The binder covers a mixed surface on a probable nicotinate-nucleotide adenylyltransferase from Burkholderiales, where a largely polar helical stretch and neighbouring loops present acidic side chains, aromatic rings and exposed backbone. The starting design, a 77-residue minibinder, meets it mainly through two helices. All structures and binding effects here are computed rather than measured, and may be mistaken.

Target sequence: MGVKSVFANAAATAVKRSILVFGGSFDPVHMGHLALVQHFAKRLEVDEVRLVPAGQPWQKAQLKATAEQRIKMLELAFDEQLSVPFSIDQQEVERAAAQIPSYTVDTLTNMRSQWGNAQSNEEIALILLIGADQFHNFATWKNWQQIFKLAHIVVAARPGYSLQLDTLPREFAALWQQANGAIEDLKQCSFGKTWLETDLAWDISATRIRDELQQQGQTKETTSLIPRKVLDYLQVHHIYN

Starting binder, the first lead: DDDDEVFEDFDFENLSDEEAERVRARFRRRQAINRALGEGAGLSPRRRRRLRRLARRYNQFFFENREPYHERFGEYN

Modelled complex:
């Protein structure tokens, strides 16, 4: 049995519910986003997915669809596509409408404040899903160390990917390595663990989709990259034409 | 050699359009370097050492200048 019998005695504080948190611009949402969320919701056995569309105020020139349009496309893309419920958390859109910048630490803090008690904070896990490029920038995020106290951090990357931690700031690399463990560890506490998943190939980008729609219209190649209901919405509303 | 690019100081609160595009180009180049290192296949030891040196330089640049370019650099697109 060894020294780990203490963890068995602590099972009364085990996580009862987990929520996958996935943020992005979704301009537009596409099959890559859907596949990513489907994979991790199943792999991590989450109880809920929360999609967090970005606001626009400091990146207006880069976002082509309105917040309302991007929210509707998310609803259409994920409708009946998950075995667990999803919601669209509009807090970053709301901050943008009030000209307030959004930071992930504040988004996660807001989510936890909704539960209103310490027991729920120990029983509910947040799992923040990011890409490899976001991982390399993570140490530049506002109060990034606090994020480890609010959520687990999961990085999605291509097969064979390694993190190259020695190229990153030493404080971040050390904390990441200390927090990294087995995927089962994400179910034993509500925050503070990290995981790298390399089972996905990602060749889809919203930027490429927008460029191809503008230059060539809807082709067989482009239409295969976008959920059908989203493609219909784009066509009806003349988005990215 | 692209490896020898000189990193100039920018006034990130008052970037010109040209300066902003150079910062974005550096971000894209860093993404490519980190992707190549992370994927790793086919890199000679010499090329890997060179790319790691570049990665450290770019990672340091963005770490030191993080305030003007928040978390939306590298968000999943």
């Amino acid at each position: 049995m060894g020294v780990k019998s203490v963890f068995a005695n602590a099972a009364a504080t085990a996580v009862k519910r987990s929520i996958l948190v996935f943020g992005g611009s979704f301009d537009p949402v596409h099959m890559g986003h859907l596949a990513l969320v489907q994979h991790f919701a199943k792999r991590l056995e989450v109880d809920e997915v929360r999609l967090v569309p970005a606001g626009q105020p400091w990146q207006k020139a880069q976002l082509k669809a309105t917040a309302e349009q991007r929210i509707k496309m998310l609803e259409l893309a994920f409708d009946e596509q998950l075995s667990v419920p999803f919601s669209i958390d509009q807090q970053e859109v709301e901050r943008a409408a009030a000209q307030i910048p959004s930071y992930t630490v504040d988004t996660l803090t807001n989510m936890r404040s909704q539960w209103g008690n310490a027991q729920s904070n120990e029983e509910i896990a947040l799992i923040l899903l990011i890409g490899a490029d976001q991982f390399h920038n993570f140490a530049t995020w506002k109060n990034w160390q606090q994020i480890f106290k609010l959520a687990h951090i999961v990085v999605a990357a291509r097969p064979g990917y390694s993190l190259q931690l020695d190229t990153l700031p030493r404080e971040f690399a050390a904390l990441w390595q200390q927090a990294n463990g087995a995927i089962e560890d994400l179910k034993q506490c509500s925050f503070g663990k990290t995981w790298l998943e390399t089972d996905l190939a990602w060749d889809i980008s919203a930027t490429r989709i927008r460029d191809e729609l503008q230059q060539q219209g809807q082709t067989k190649e482009t239409t295969s990259l976008i959920p059908r209901k989203v493609l219909d919405y784009l066509q009806v509303h003349h988005i990215y034409n | 050699d692209d490896d020898d690019e000189v990193f100039e100081d920018f006034d990130f609160e008052n970037l010109s359009d040209e300066e902003a595009e150079r910062v974005r180009a550096r971000f894209r180049r860093r993404q490519a370097i980190n992707r190549a290192l992370g994927e790793g296949a086919g890199l000679s030891p010499r090329r890997r050492r060179r790319l790691r040196r570049l990665a450290r330089r770019y990672n340091q640049f963005f770490f030191e200048n993080r305030e003007p370019y928040h978390e939306r650099f590298g968000e999943y697109n």

## Trial 1: G38V

Binder G38, in helix 1, forms a backbone-to-backbone hydrogen bond with target S162. Computed against the current lead, G38V is strongly negative for binding and is dropped. The variant cannot be placed reliably; a β-branched side chain may obstruct the close approach of the backbones.

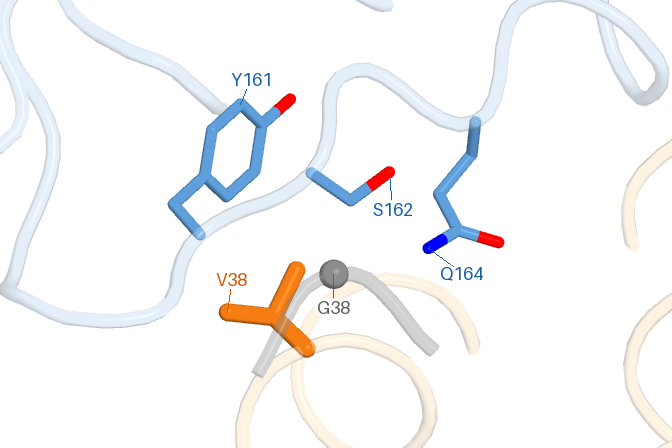
G38V, with the old residue in gray, the new side chain in orange and target Y161, S162 and Q164 in blue. Each close-up shows one of several predicted models, with close polar atoms joined by dashes; the discussion ignores those that don't recur across predictions.

## Trial 2: G38E/N77Y

These swaps replace G38, bonded to target S162, and the terminal N77, which grazes target S205 and A206. Per the model, the pair probably leaves recognition about the same, and the lead stays. In a shifted pose, E38 meets target Y161 and Y77 makes a backbone hydrogen bond with target Q59. Binder H70 and E75 gain contacts, but the S162 bond and the salt bridge from R35 to target D133 disappear. Gains and losses may cancel.

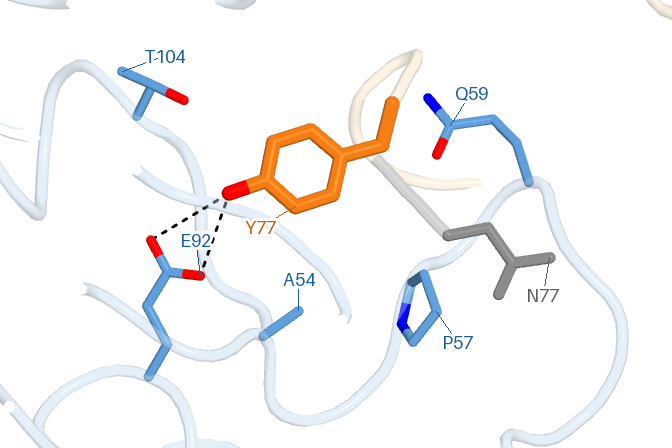
N77Y near target P57, Q59 and E92, with the old binder laid onto the new pose.

## Trial 3: L37I/F63H

L37 in helix 1 rests against target Q164, and F63 in helix 2 against target A139 and P169. The predicted binding call for L37I/F63H is a large loss, and neither swap is kept. No dependable pose emerges. Histidine may suit that nonpolar patch poorly, but either swap could be responsible.

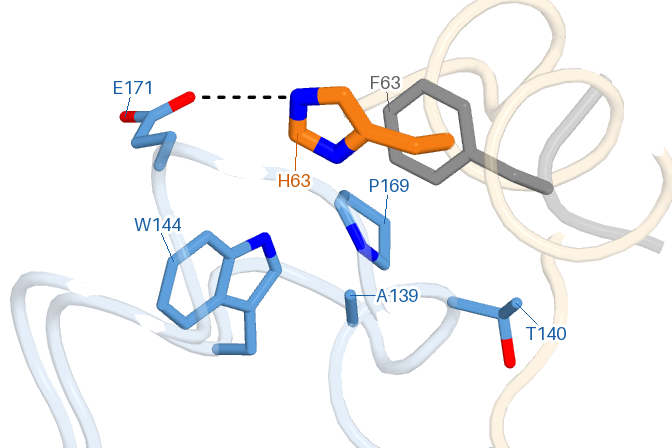
F63H beside target A139, W144 and P169.

## Trial 4: L37M

This swap changes only the leucine lying against target Q164. Should L37M be made, recognition is expected to deteriorate sharply, so L37 stays. The variant's placement is uncertain. Since methionine is also hydrophobic, leucine's particular shape may matter.

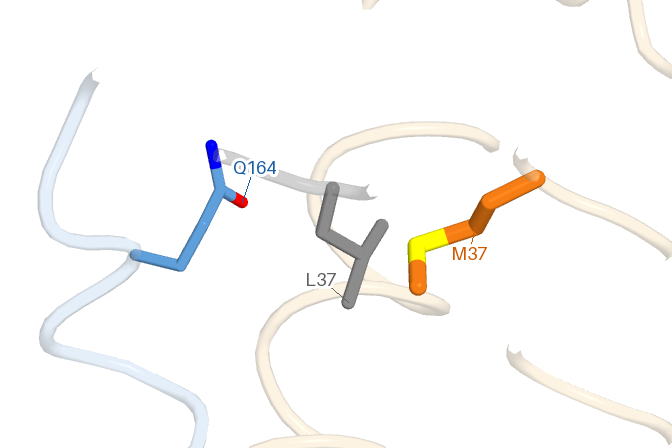
L37M beside target Q164, with the variant laid onto the earlier pose.

## Trial 5: N59R

N59 in helix 2 hydrogen-bonds to the backbone and side chain of target T167 and touches target L168. Relative to the current lead, N59R computes as strongly negative for binding and is discarded. No trustworthy complex results. Arginine is probably too long to reproduce the amide's short-range bonds.

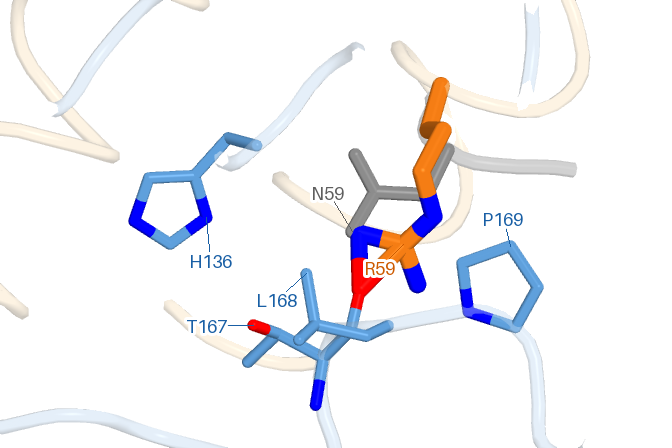
N59R near target H136, T167 and L168.

## Trial 6: Q31Y

Q31 in helix 1 only brushes target D133. Per the model, Q31Y probably impairs recognition, and it is not adopted. The pose is unresolved, so contacts offer no explanation, though there may be too little room for a ring.

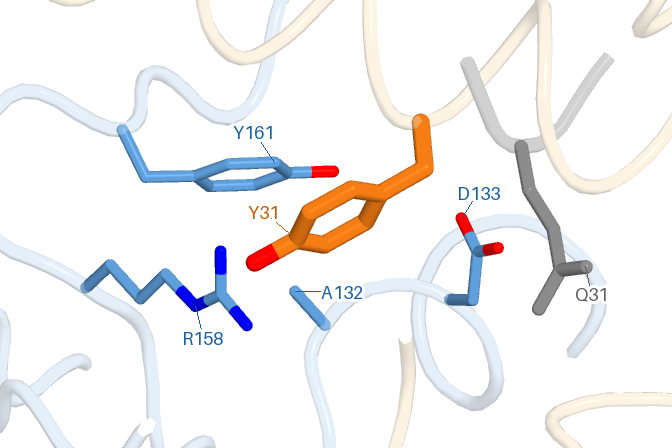
Q31Y near target D133, R158 and Y161.

## Trial 7: R72N

R72, late in helix 2, forms a salt bridge with target E92. The modelled binding call for R72N is a large loss, and arginine stays. The binder finds no convincing position. A short, neutral amide cannot replace the charge pair, which may help anchor this lead.

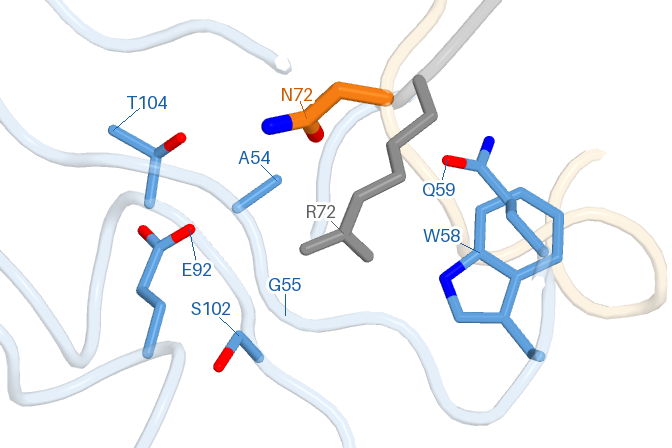
R72N near target W58, Q59 and E92, with the variant laid onto the earlier pose.

## Trial 8: R52K

R52 in helix 2 hydrogen-bonds to target Q164 and pairs with target D166. Should R52K be made, recognition is predicted to improve, and this variant becomes the current lead. Lysine keeps both interactions and adds contact with target T167. As the pose shifts, H70 bonds to the backbone of target T140 and N77 reaches target W141. The slimmer cation may let the helix settle more favorably.

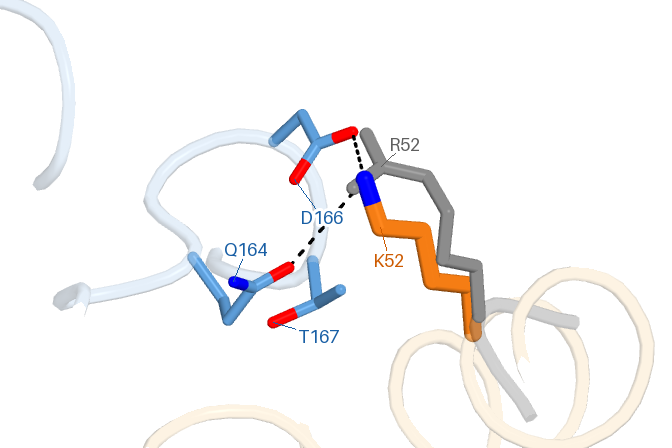
R52K beside target Q164, D166 and T167.

## Trial 9: Y76P

In the current lead, Y76 of the C-terminal loop lies against target A54. Computed against that lead, Y76P is strongly negative for binding and is set aside. Proline makes no lasting target contact, and the binder moves. Its D9 and Q31 gain contacts, but K52 loses target Q164 and H70 loses target Y103 and T140. In this setting, a stiffer tail may unseat helix 2.

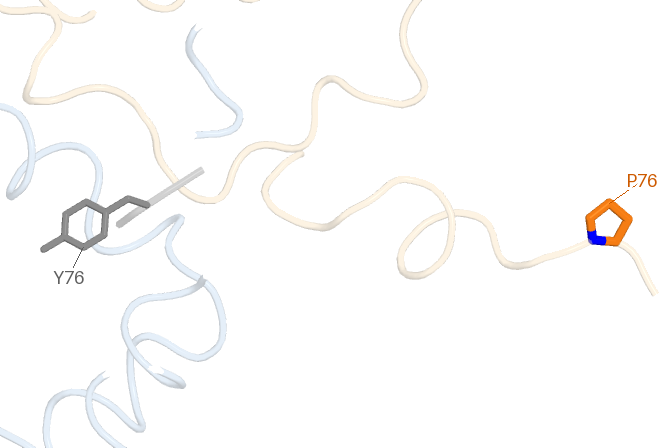
Y76P, with the old binder laid onto the new pose and no target residue near enough to draw.

## Trial 10: K52H/A55N

K52 engages target Q164, D166 and T167, while A55, a helical turn away, also touches T167. Per the model, K52H/A55N probably impairs recognition severely, and the lead is unchanged. In a shifted pose, H52 hydrogen-bonds to target D166 and N55 to target T167, but the salt bridges from binder positions 52 and 56 to D166 vanish. Neutral bonds seem a poor substitute for charge pairing, although the swaps are not tested separately.

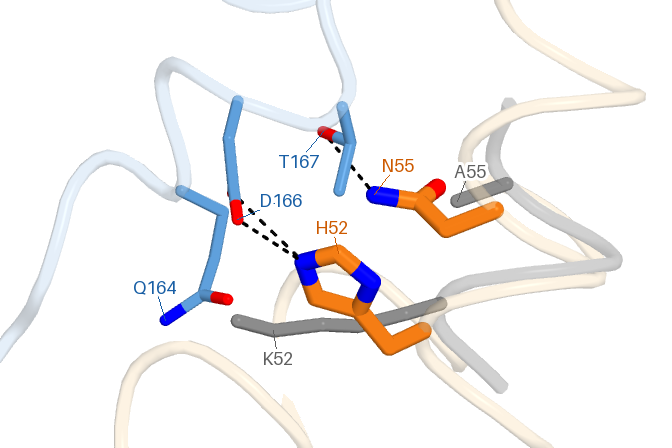
K52H/A55N beside target Q164, D166 and T167.

## Trial 11: L37A

L37 now makes a backbone hydrogen bond with target Q164 as well as leaning on it. The predicted binding call for L37A is a large loss, so leucine remains. No reliable pose is found. Alanine may leave a gap, and the isoleucine and methionine variants are also consistent with a need for leucine's shape.

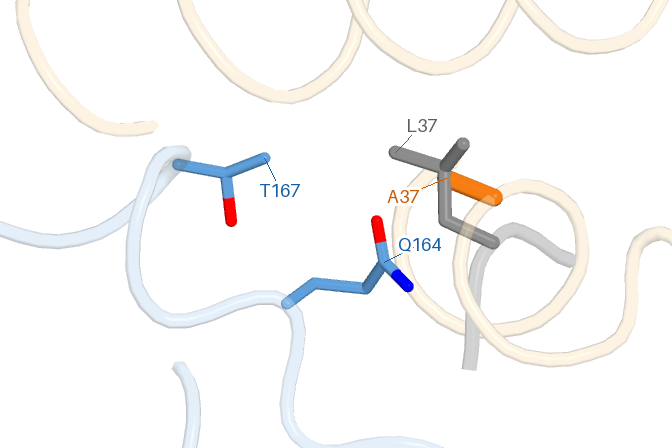
L37A near target Q164 and T167.

## Trial 12: A20F

A20 in helix 1 has no persistent contact with the target. Should A20F be made, recognition is expected to improve, and the swap joins R52K in the current lead. Phenylalanine makes no stable contact either. Elsewhere, Y76 settles against target P101 and Y103, N77 pairs its backbone with that of target K142, and H70 leaves Y103. The effect may be indirect; local contacts do not explain it.

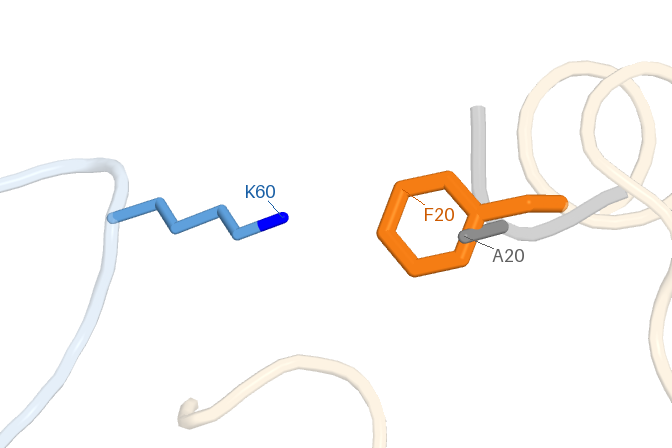
A20F with target K60.

## Trial 13: G38Q

G38 still shares a backbone hydrogen bond with target S162. Compared with the current lead, G38Q computes as negative for binding and is dropped. Glutamine touches target Y161 and bonds to the S162 backbone, but the pose shifts: L37 loses its bond to target Q164, and E39 its contact with Y161. Side chains here seem to displace the binder, offsetting whatever they add.

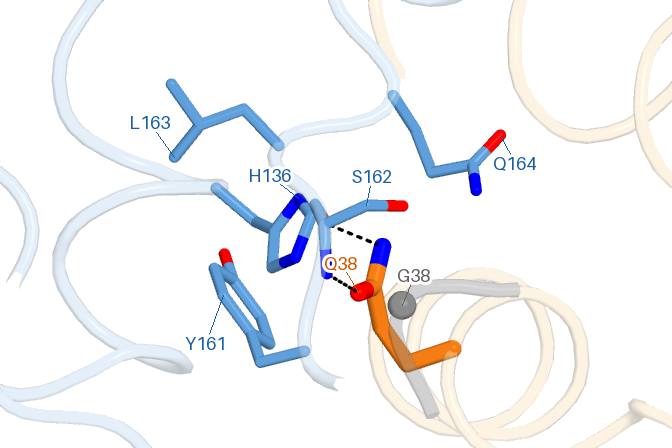
G38Q beside target Y161, S162 and Q164.

## Trial 14: R30Y

R30 in helix 1 hydrogen-bonds to the backbone of target H136, and both bonds to and lies along target N137. Per the model, R30Y probably weakens recognition, and it is not kept. Tyrosine retains the H136 bond but loses N137, suggesting that a rigid ring cannot serve both partners as a flexible cation does.

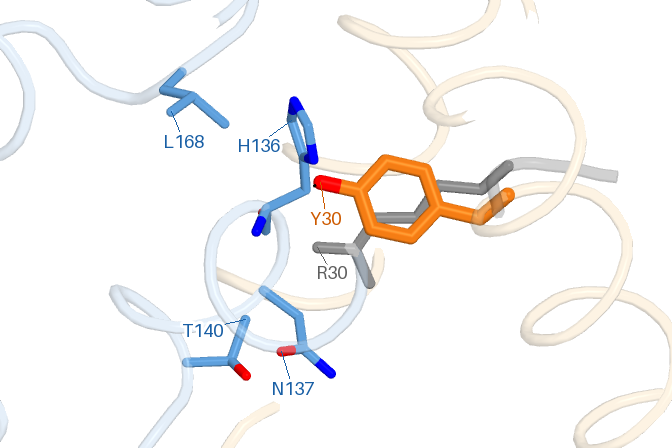
R30Y beside target H136, N137 and T140.

## Trial 15: N34E

N34 in helix 1 sits against target H136. The computed binding call for N34E is a large loss, and asparagine stays. Glutamate adds hydrogen bonds to target H136 and T167, and in the altered pose F20 and F73 reach target Q59 and W58, respectively. However, E39 loses target Y161, H70 its bond to target T140, and Y76 target P101. The longer, charged side chain may gain local bonds at the expense of overall fit.

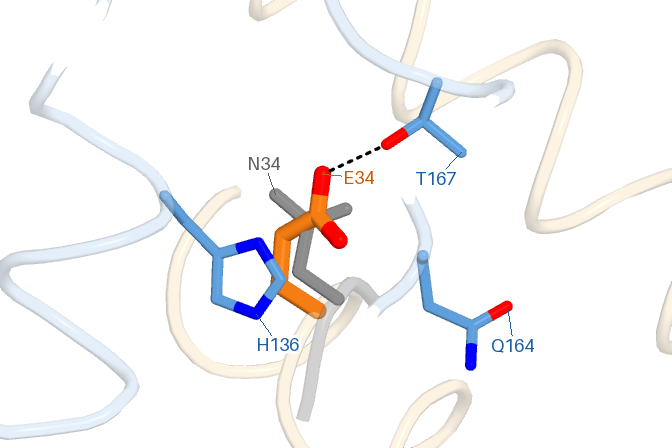
N34E near target H136, Q164 and T167.

## Trial 16: Y76M

Y76 currently rests on target P101 and Y103. Should Y76M be made, recognition is predicted to continue essentially unaltered, and the lead keeps tyrosine. Methionine only skims target S102 and Y103, which suggests that the ring's packing contributes little.

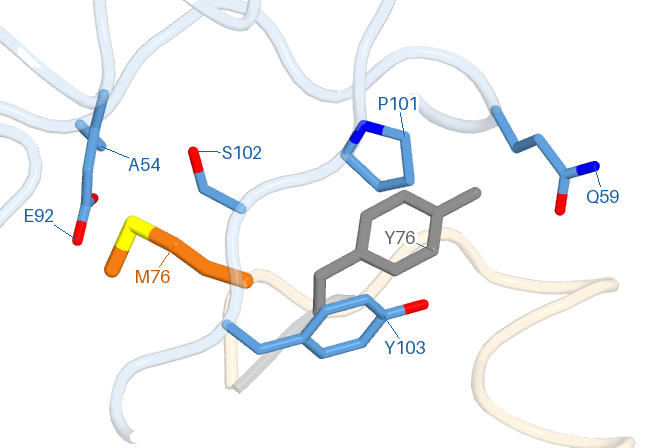
Y76M near target P101, S102 and Y103.

## Trial 17: R30K/Y76P

R30 bonds to target H136 and N137, and Y76 touches target P101 and Y103. Computed against the current lead, R30K/Y76P is positive for binding, and both swaps are kept. K30 preserves the hydrogen bonds, while P76 nestles against target N137 and W141 and makes a backbone hydrogen bond with the latter. H70 gains contact with target Y103, W141 and K142 as N77 releases the last two.

Proline may now hold the tail in a useful shape, unlike in trial 9. Both F20 and K30 are new since then, so the gain cannot be assigned to one swap.

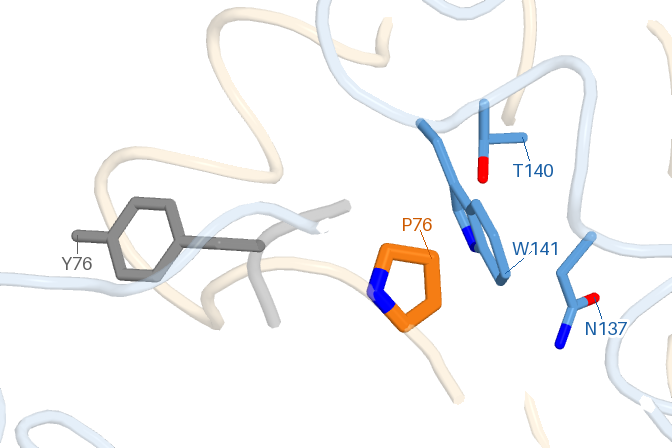
Y76P beside target N137, T140 and W141, with the old binder laid onto the new pose.

## The resulting design

The best design overall carries A20F/R30K/R52K/Y76P. It is predicted to bind far better than the start, with a confidently modelled interface.

Final sequence: DDDDEVFEDFDFENLSDEEFERVRARFRRKQAINRALGEGAGLSPRRRRRLKRLARRYNQFFFENREPYHERFGEPN

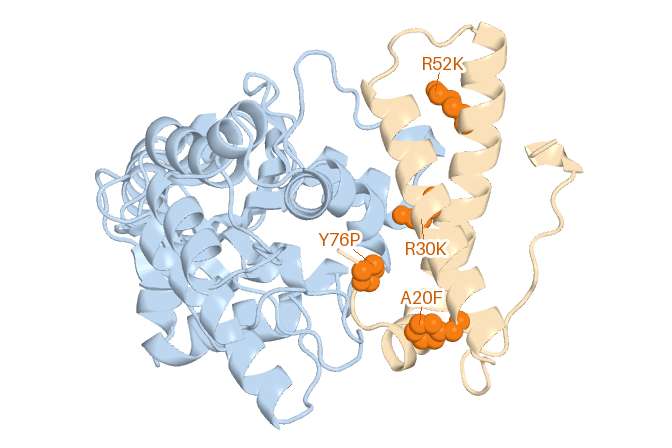
The final complex, with the target in pale blue, the binder in pale orange and side chains that differ from the start as orange spheres.

## What the predictions favor

On helix 1, the predictions favor a flexible, positive hydrogen-bond donor at position 30 for target H136 and N137, flanked by F27 and a small neutral amide at 34. Leucine at 37 and glycine at 38 fit closely against target Q164 and S162, while R35 and E39 complement the charges of target D133 and R158.

On helix 2, they favor cations at 52 and 56 facing target D166, with lysine preferred at 52, and compact A55 and N59 at target T167. Aromatic F63 covers target A139, W144 and P169, and H70 and the tail engage the region around target Y103 and W141. Phenylalanine at 20 is favored without a clear contact, and proline at 76 only alongside F20 and K30.

The predictions argue against replacing L37, adding bulk at 31, 38 or 59, and placing tyrosine at 30 or glutamate at 34. They also disfavor asparagine in place of R72, although its salt bridge is absent from the final interface. New hydrogen bonds are best avoided where they cost existing salt bridges or close backbone contacts.